The target is a putative molybdopterin converting factor from Azospirillum.

Target sequence: MTIRVPTPLRGFVGGRDQVTVPGATVREALSALTAGQDAFRDRLFTAEGELRRFVNVYLGRDDVRRLGGLEAALPAGATLTLMVALAGG

Starting binder: SKEIEKLAEKNVEKAWEQAKEFVKDEKEIEEVFIEEEKDEDKKELYLYFGLKDKNGIIVAAIEIPKSKYSKKDLKILSKKFLEESKKRIEALKQ

Here is the predicted structure of the unmutated complex.
């Protein structure tokens, strides 16, 4: 499955705008994406393993929080889009 | 001061433009919030101004480092964000 990475996070993935990873759930896919990089994991997840409040994850046009959250199942060939809702003022 | 009021207006516009990237219809924006970061592990304390949709999803947030502004300025920024965003939400419901 494919994860589209927003510009603020591309430093963690070698500047790529998308990455292919395994995973049958949103949690599995994001864990595979961040595997081996504690800093990247910390940018997406709290210490409790929840998605950070300003990190949105979309399956198609739907935020996964509306689809069961991190445990939502991913169809074959799914694409997730990461977005960061936070801006500085 | 006029500088802080202009910044407040800029923050409102920035938040609303960002929220439009996350919602199909601005009418889905239903809530404005202001929240202070309470986590002691942060290097700096923050004030967050944000917007949520009908499902409680945060669709925009502005991060304000509290050390950068006086308490009076933070109050102006907060009040303007709340007032202007609530007016826009109400106008969308008309």
């Amino acid at each position: 499955m494919t994860i589209r990475v927003p510009t603020p996070l591309r430093g963690f993935v070698g500047g790529r705008d998308q990455v292919t990873v395994p995973g049958a759930t949103v949690r599995e896919a994001l864990s595979a994406l961040t595997a081996g990089q504690d800093a990247f994991r910390d940018r997406l997840f709290t210490a409790e393993g929840e998605l950070r409040r300003f990190v949105n994850v979309y399956l198609g046009r739907d935020d996964v929080r509306r689809l069961g959250g991190l445990e939502a199942a991913l169809p074959a060939g799914a694409t997730l889009t990461l977005m960061v809702a936070l801006a500085g003022g | 001061s006029k500088e802080i009021e202009k910044l407040a207006e800029k923050n409102v516009e920035k938040a609303w433009e960002q929220a439009k990237e996350f919602v199909k219809d601005e009418k889905e924006i239903e809530e404005v919030f202001i929240e202070e970061e309470k986590d002691e592990d942060k290097k700096e304390l923050y004030l967050y101004f944000g917007l949520k949709d009908k499902n409680g999803i945060i669709v925009a947030a502005i991060e304000i480092p509290k050390s950068k502004y006086s308490k009076k300025d933070l109050k102006i920024l907060s009040k303007k964000f709340l007032e202007e965003s609530k007016k826009r939400i109400e106008a969308l419901k008309q």

All structures and binding effects described here are predicted by computation, and none has been measured.

The first variant makes the binder substitutions E35P and I62V, and it ranks lower than the start, which remains the working design. Originally, E35 forms a salt bridge with target R53, while I62 only grazes target L86 and A87. Proline removes that charge and may distort the first strand, but the variant cannot be placed reliably on the target, so the cause is uncertain.

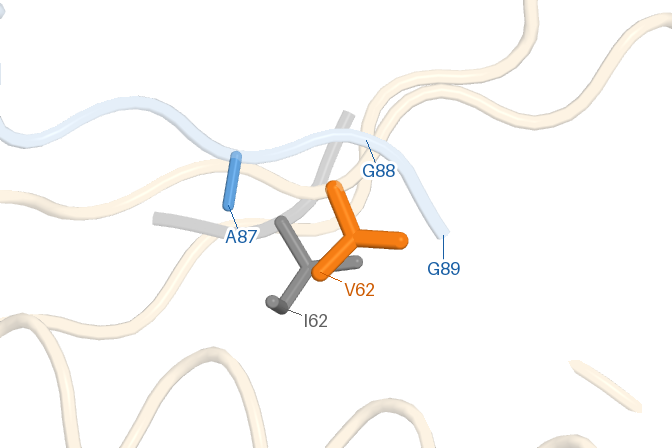
I62V laid onto the earlier pose near target A87, G88 and G89, with the old side chain gray, the new one orange and target residues blue. Throughout, dashed lines are the polar contacts of just the one model drawn; the text counts only contacts that most of the models share.

L7H with A61S also ranks lower. L7 has no stable target contact, whereas A61, in the third strand, rests against target F54 and pairs its backbone with target A85 and A87. A hydroxyl may suit that nonpolar spot poorly, though there is no dependable model of the new contacts.

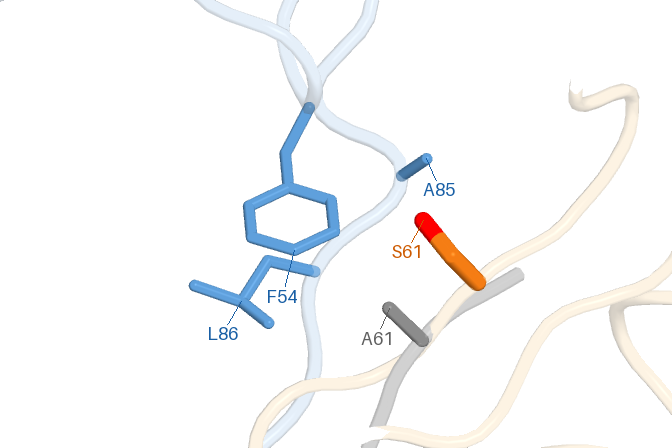
A61S laid onto the earlier pose beside target F54, A85 and L86.

K24W with K38E ranks higher and becomes the working design. In a binder loop, K24 only brushes target R61, but tryptophan lies against it, plausibly helping by replacing a like charge with a broad aromatic face. Position 38 makes no steady contact either way, though its contribution cannot be separated. Elsewhere, binder Y69 gains a hydrogen bond to the backbone of target G89.

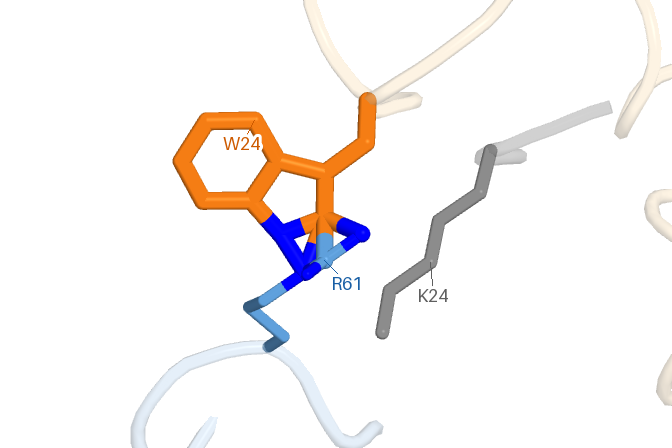
K24W beside target R61.

Combining E35Y and E63F leaves the ranking about level, so neither is kept. Position 35 trades its salt bridge with target R53 for contact with target F54. At position 63, phenylalanine spreads from target L86 onto A85 and A87, and the backbone pairing slips from target A87 and G89 to L86 and G88 as the binder shifts. Gains and losses may cancel.

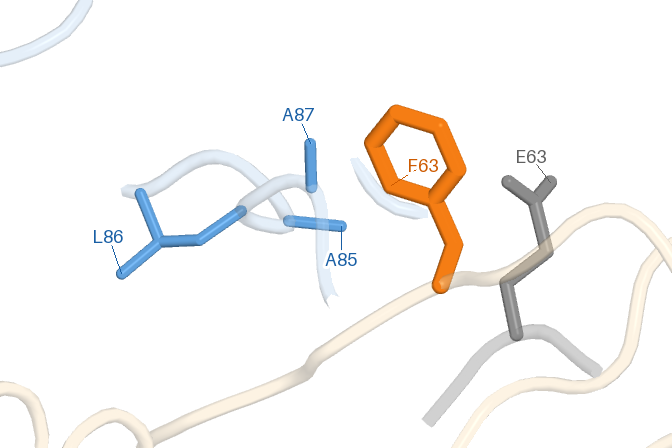
E63F with target A85, L86 and A87.

D41E ranks about the same and is set aside. The aspartate in this loop has no steady partner, and the longer glutamate only just reaches target R52, apparently too little to matter.

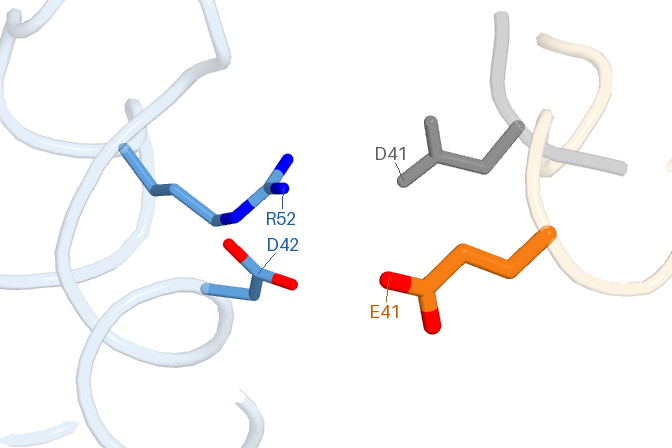
D41E with target D42 and R52.

With Y48F and E63D, the design ranks lower. Y48, in the second strand, had covered target F54 and L86, and E63 had also leaned on that leucine. Removing a hydroxyl and shortening a side chain look conservative, yet no trustworthy bound arrangement emerges to show which matters.

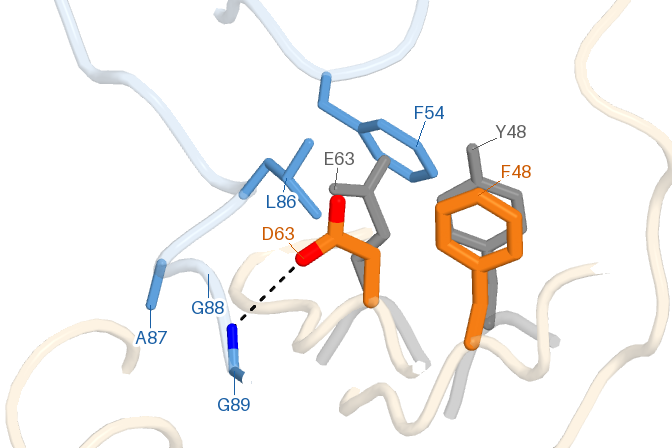
E63D and Y48F with target F54 and L86 through G89.

F22N and I58P together make no real difference to the ranking and are dropped. Asparagine retains the contact that F22 made with target M83. Proline gives up the contact of I58 with target F54, but keeps the backbone hydrogen bond to target N56 and adds one to target Y58, perhaps in compensation.

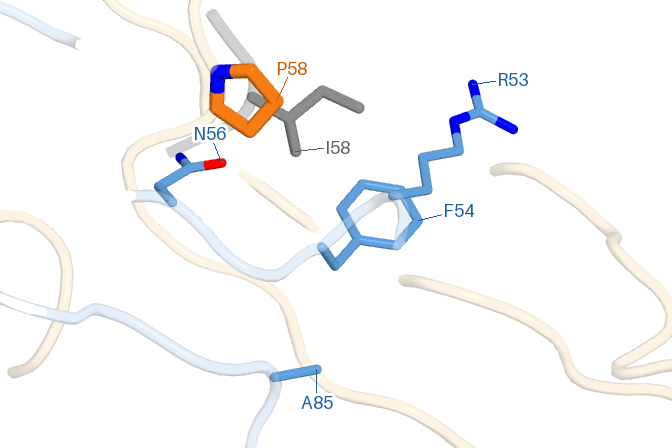
I58P among target R53, F54, N56 and A85.

The variant carrying Q18M and F22M ranks far higher and takes over as the working design. Both positions lie in the first helix. Q18 had touched target A85 and hydrogen-bonded to the target backbone at V84 and A85; methionine instead lies along target A85, L86 and A87. M22 keeps contact with target M83 and adds target Y58 and A85. Flexible, nonpolar side chains seem to fit this largely hydrophobic stretch well.

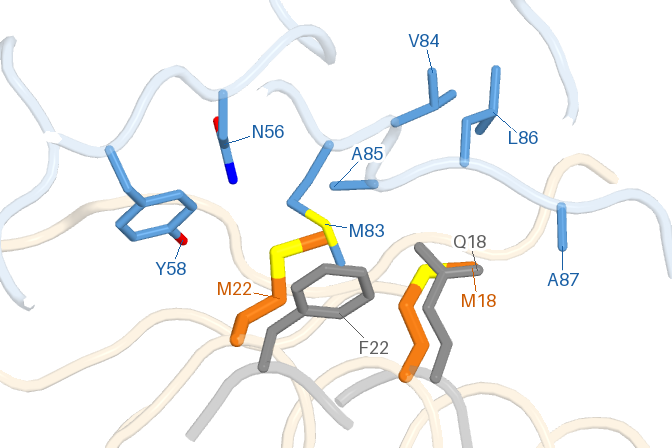
Q18M and F22M with target N56, Y58 and M83 through A87.

E35D plus I57Q ranks lower. Aspartate preserves the salt bridge to target R53, and glutamine, in a loop, stays against target D63 while adding a hydrogen bond to target N56. The contacts do not explain the decline, a reminder that an extra hydrogen bond guarantees nothing.

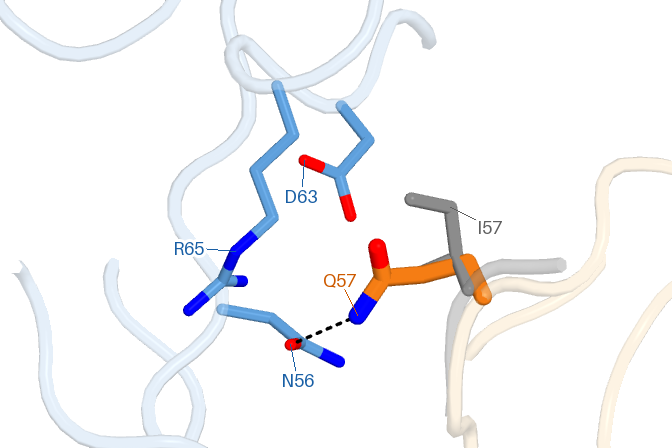
I57Q near target N56, D63 and R65.

Pairing M18Q with I57K also gives a lower rank. The binder shifts, and residue 18 leaves target A85 and A87 for target M83 and the backbone of V84. K57 keeps contact with target D63 and hydrogen-bonds to the backbone of target R61, but brings its positive charge close to target R66. Either altered packing or repulsion could be responsible.

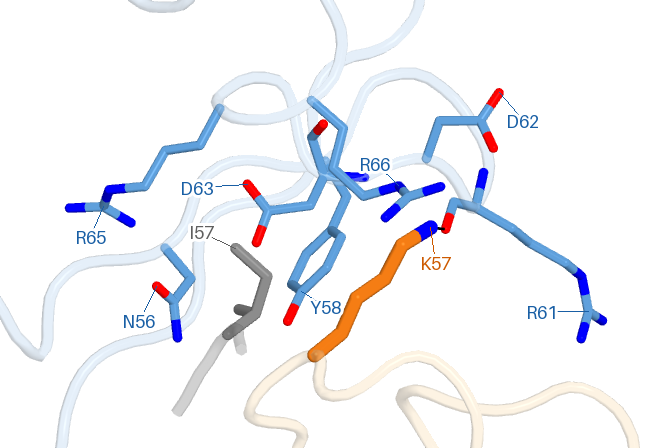
I57K with target residues including R61, D63 and R66.

L7Y and E63Y rank about level with the working design and are not adopted. L7 by now touches target G89, and tyrosine adds a hydrogen bond to that residue's backbone. Y63 preserves the strand pairing and extends from target L86 onto A87 and G88. Binder K14 and I64 lose packing against the same segment, which may offset the gains.

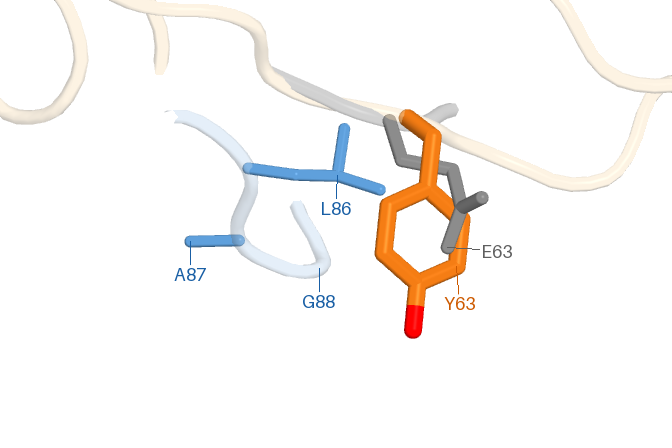
E63Y alongside target L86, A87 and G88.

On its own, N11T ranks lower. The asparagine, in the first helix, has only a glancing contact with target G89, and threonine has no steady one. The binder shifts, and its M18 loses target A85 while gaining target M83. Threonine's branched side chain is often awkward in helices, so the effect may be indirect.

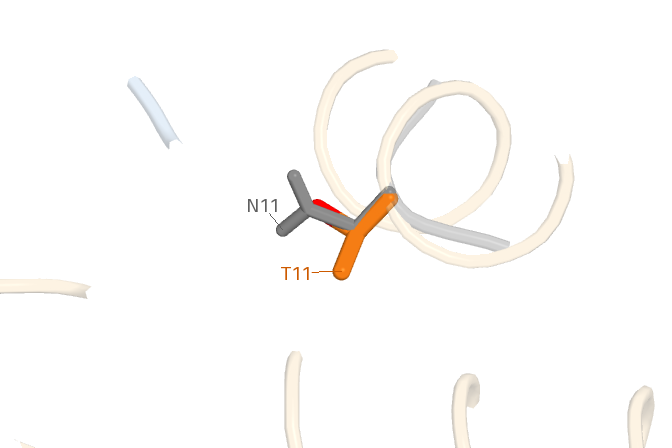
N11T, with the old binder laid onto the new pose.

Y48E with A60G ranks far lower. Glutamate still meets target F54 and gains a salt bridge to target R53, but loses the tyrosine's contact with target L86. A charge is probably a poor replacement for a ring on this hydrophobic patch. Position 60 skims target A85 either way, although glycine could also loosen the third strand.

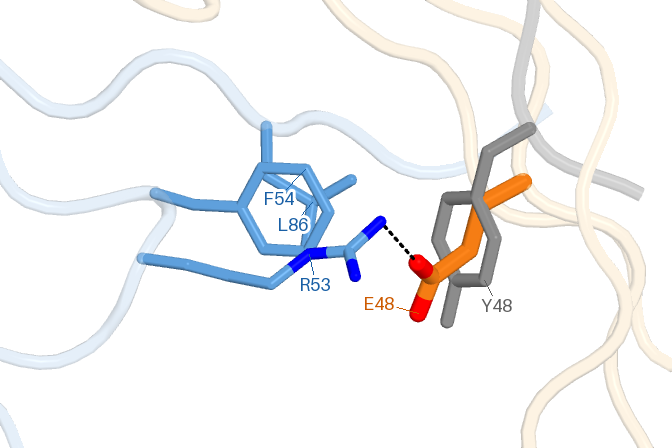
Y48E with target R53, F54 and L86.

Next come E17K and K66I, which rank higher and are carried forward. Neither position 17 in the first helix nor position 66 in a loop holds a steady target contact, before or after. The contacts therefore offer no explanation; an effect on the binder's own fold is one possibility.

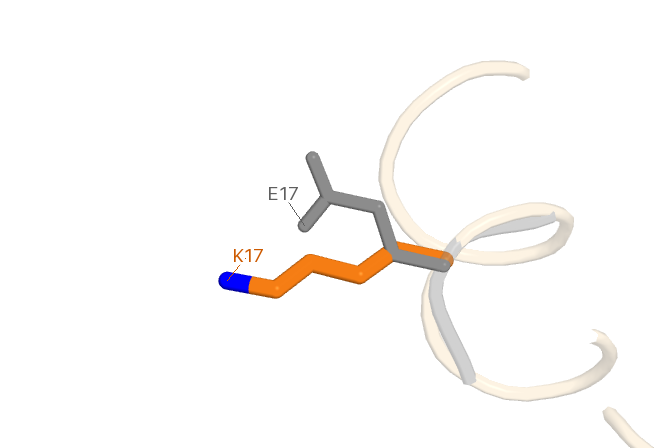
E17K, with no target residue close enough to draw.

L82E ranks higher and joins the working design. This position in the second helix has no lasting target contact as either residue, but binder N11 now settles against target G89. Any benefit is presumably indirect.

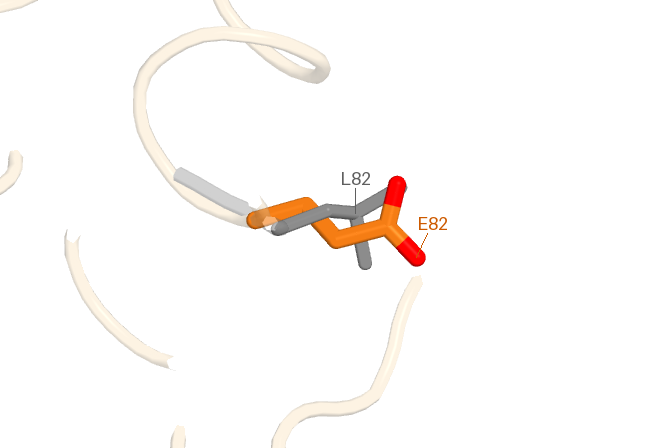
L82E, with no target residue in range.

Introducing W24E and A61M sends the ranking far lower. E24 replaces the tryptophan's packing against target R61 with a salt bridge. M61 keeps alanine's backbone pairing and contact with target F54, and also reaches target L86. Meanwhile, binder E40 loses its hold on target R52 and the backbone of R53. Loss of the ring, crowding at position 61, or both could account for the fall.

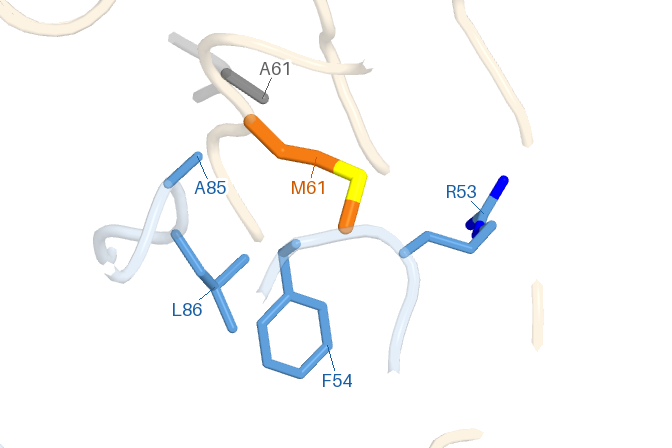
A61M among target R53, F54, A85 and L86.

W24D with Y48M likewise ranks far lower. Again a salt bridge to target R61 replaces the tryptophan contact, and again residue 48 keeps target F54 but loses target L86. Binder M18 also loses that leucine. The pattern suggests that both aromatic rings are useful, though neither is tested alone.

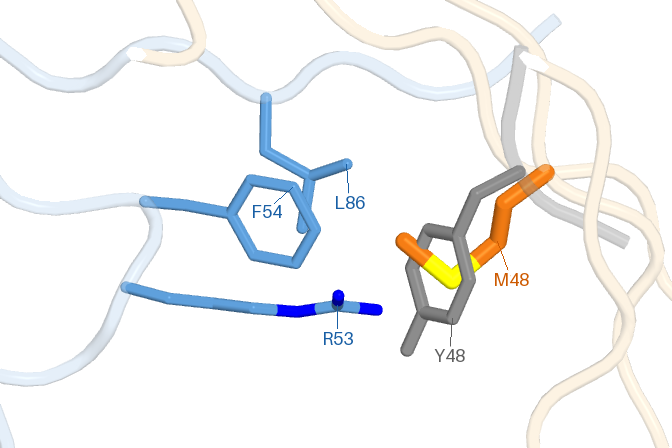
Y48M with target R53, F54 and L86.

The single substitution I57W ranks lower. Isoleucine sits against target D63 and R66, and tryptophan adds target R65. However, binder M22 loses target Y58, and binder E40 loses contacts with target R52 and R53. Accommodating the larger side chain may disturb the fit elsewhere.

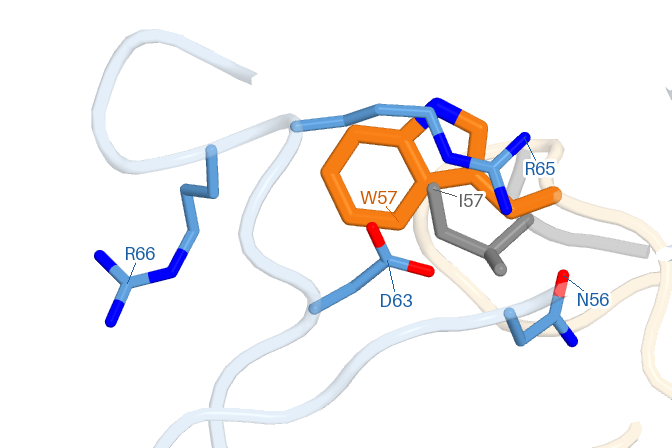
I57W near target N56, D63, R65 and R66.

M18Q alone ranks far lower. Methionine lies against target A85 and L86, whereas glutamine contacts target M83 and L86 and hydrogen-bonds to the backbone of target V84. Binder K14 also loses its packing against target A87. This variant isolates position 18, and since the two side chains are similar in size, methionine's nonpolar character is the likely advantage.

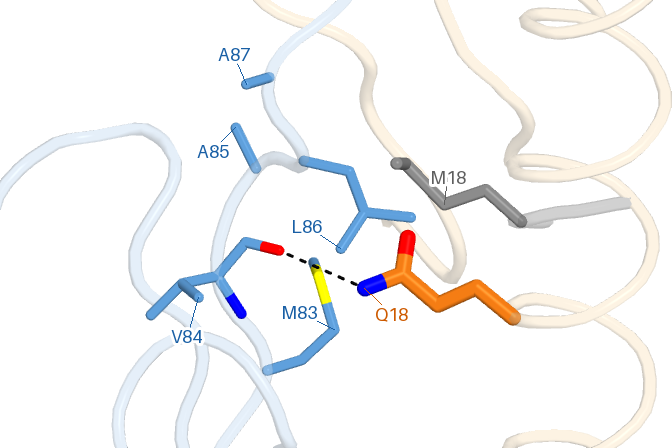
M18Q with target M83 through A87.

The best design is thus the one reached with L82E, which also carries E17K, Q18M, F22M, K24W, K38E and K66I. It ranks far higher than the start, and its interface is predicted with confidence.

Final binder: SKEIEKLAEKNVEKAWKMAKEMVWDEKEIEEVFIEEEEDEDKKELYLYFGLKDKNGIIVAAIEIPISKYSKKDLKILSKKFEEESKKRIEALKQ

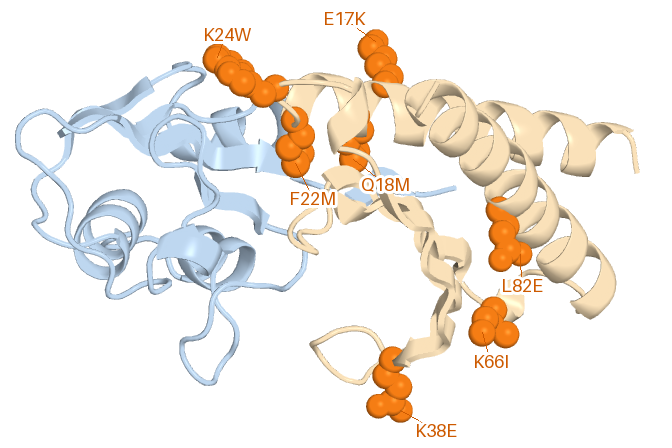
The whole final complex, with the target pale blue, the binder pale orange and side chains that differ from the start as orange spheres.

Against this target, the predictions favor a binder that pairs a strand with the target's C-terminal segment and covers the neighboring hydrophobic surface. Binder A61 and E63 supply backbone hydrogen bonds to target A85, A87 and G89. Methionine at binder position 18, over target A85 and L86, has the clearest individual support. Evidence from paired substitutions also favors methionine at 22 against target Y58, M83 and A85, tryptophan at 24 against target R61, tyrosine at 48 across target F54 and L86, and a small alanine at 61. Position 63 appears to accept aromatic rings without clear benefit.

Around this core, the favored design keeps N11 beside target G89, I57 against target D63 and R66, and I58 against target R53 and F54. Acidic side chains meet the target's arginines, with binder E35 bridging to R53 and binder E40 and D41 to R52.

The predictions argue against glutamine at 18, threonine at 11 and tryptophan at 57. Less directly, they disfavor acidic residues at 24 or 48, proline or glycine at the strand positions tried, and lysine near target R66. They repeatedly prefer well-fitted nonpolar packing to a new salt bridge or hydrogen bond gained at its expense.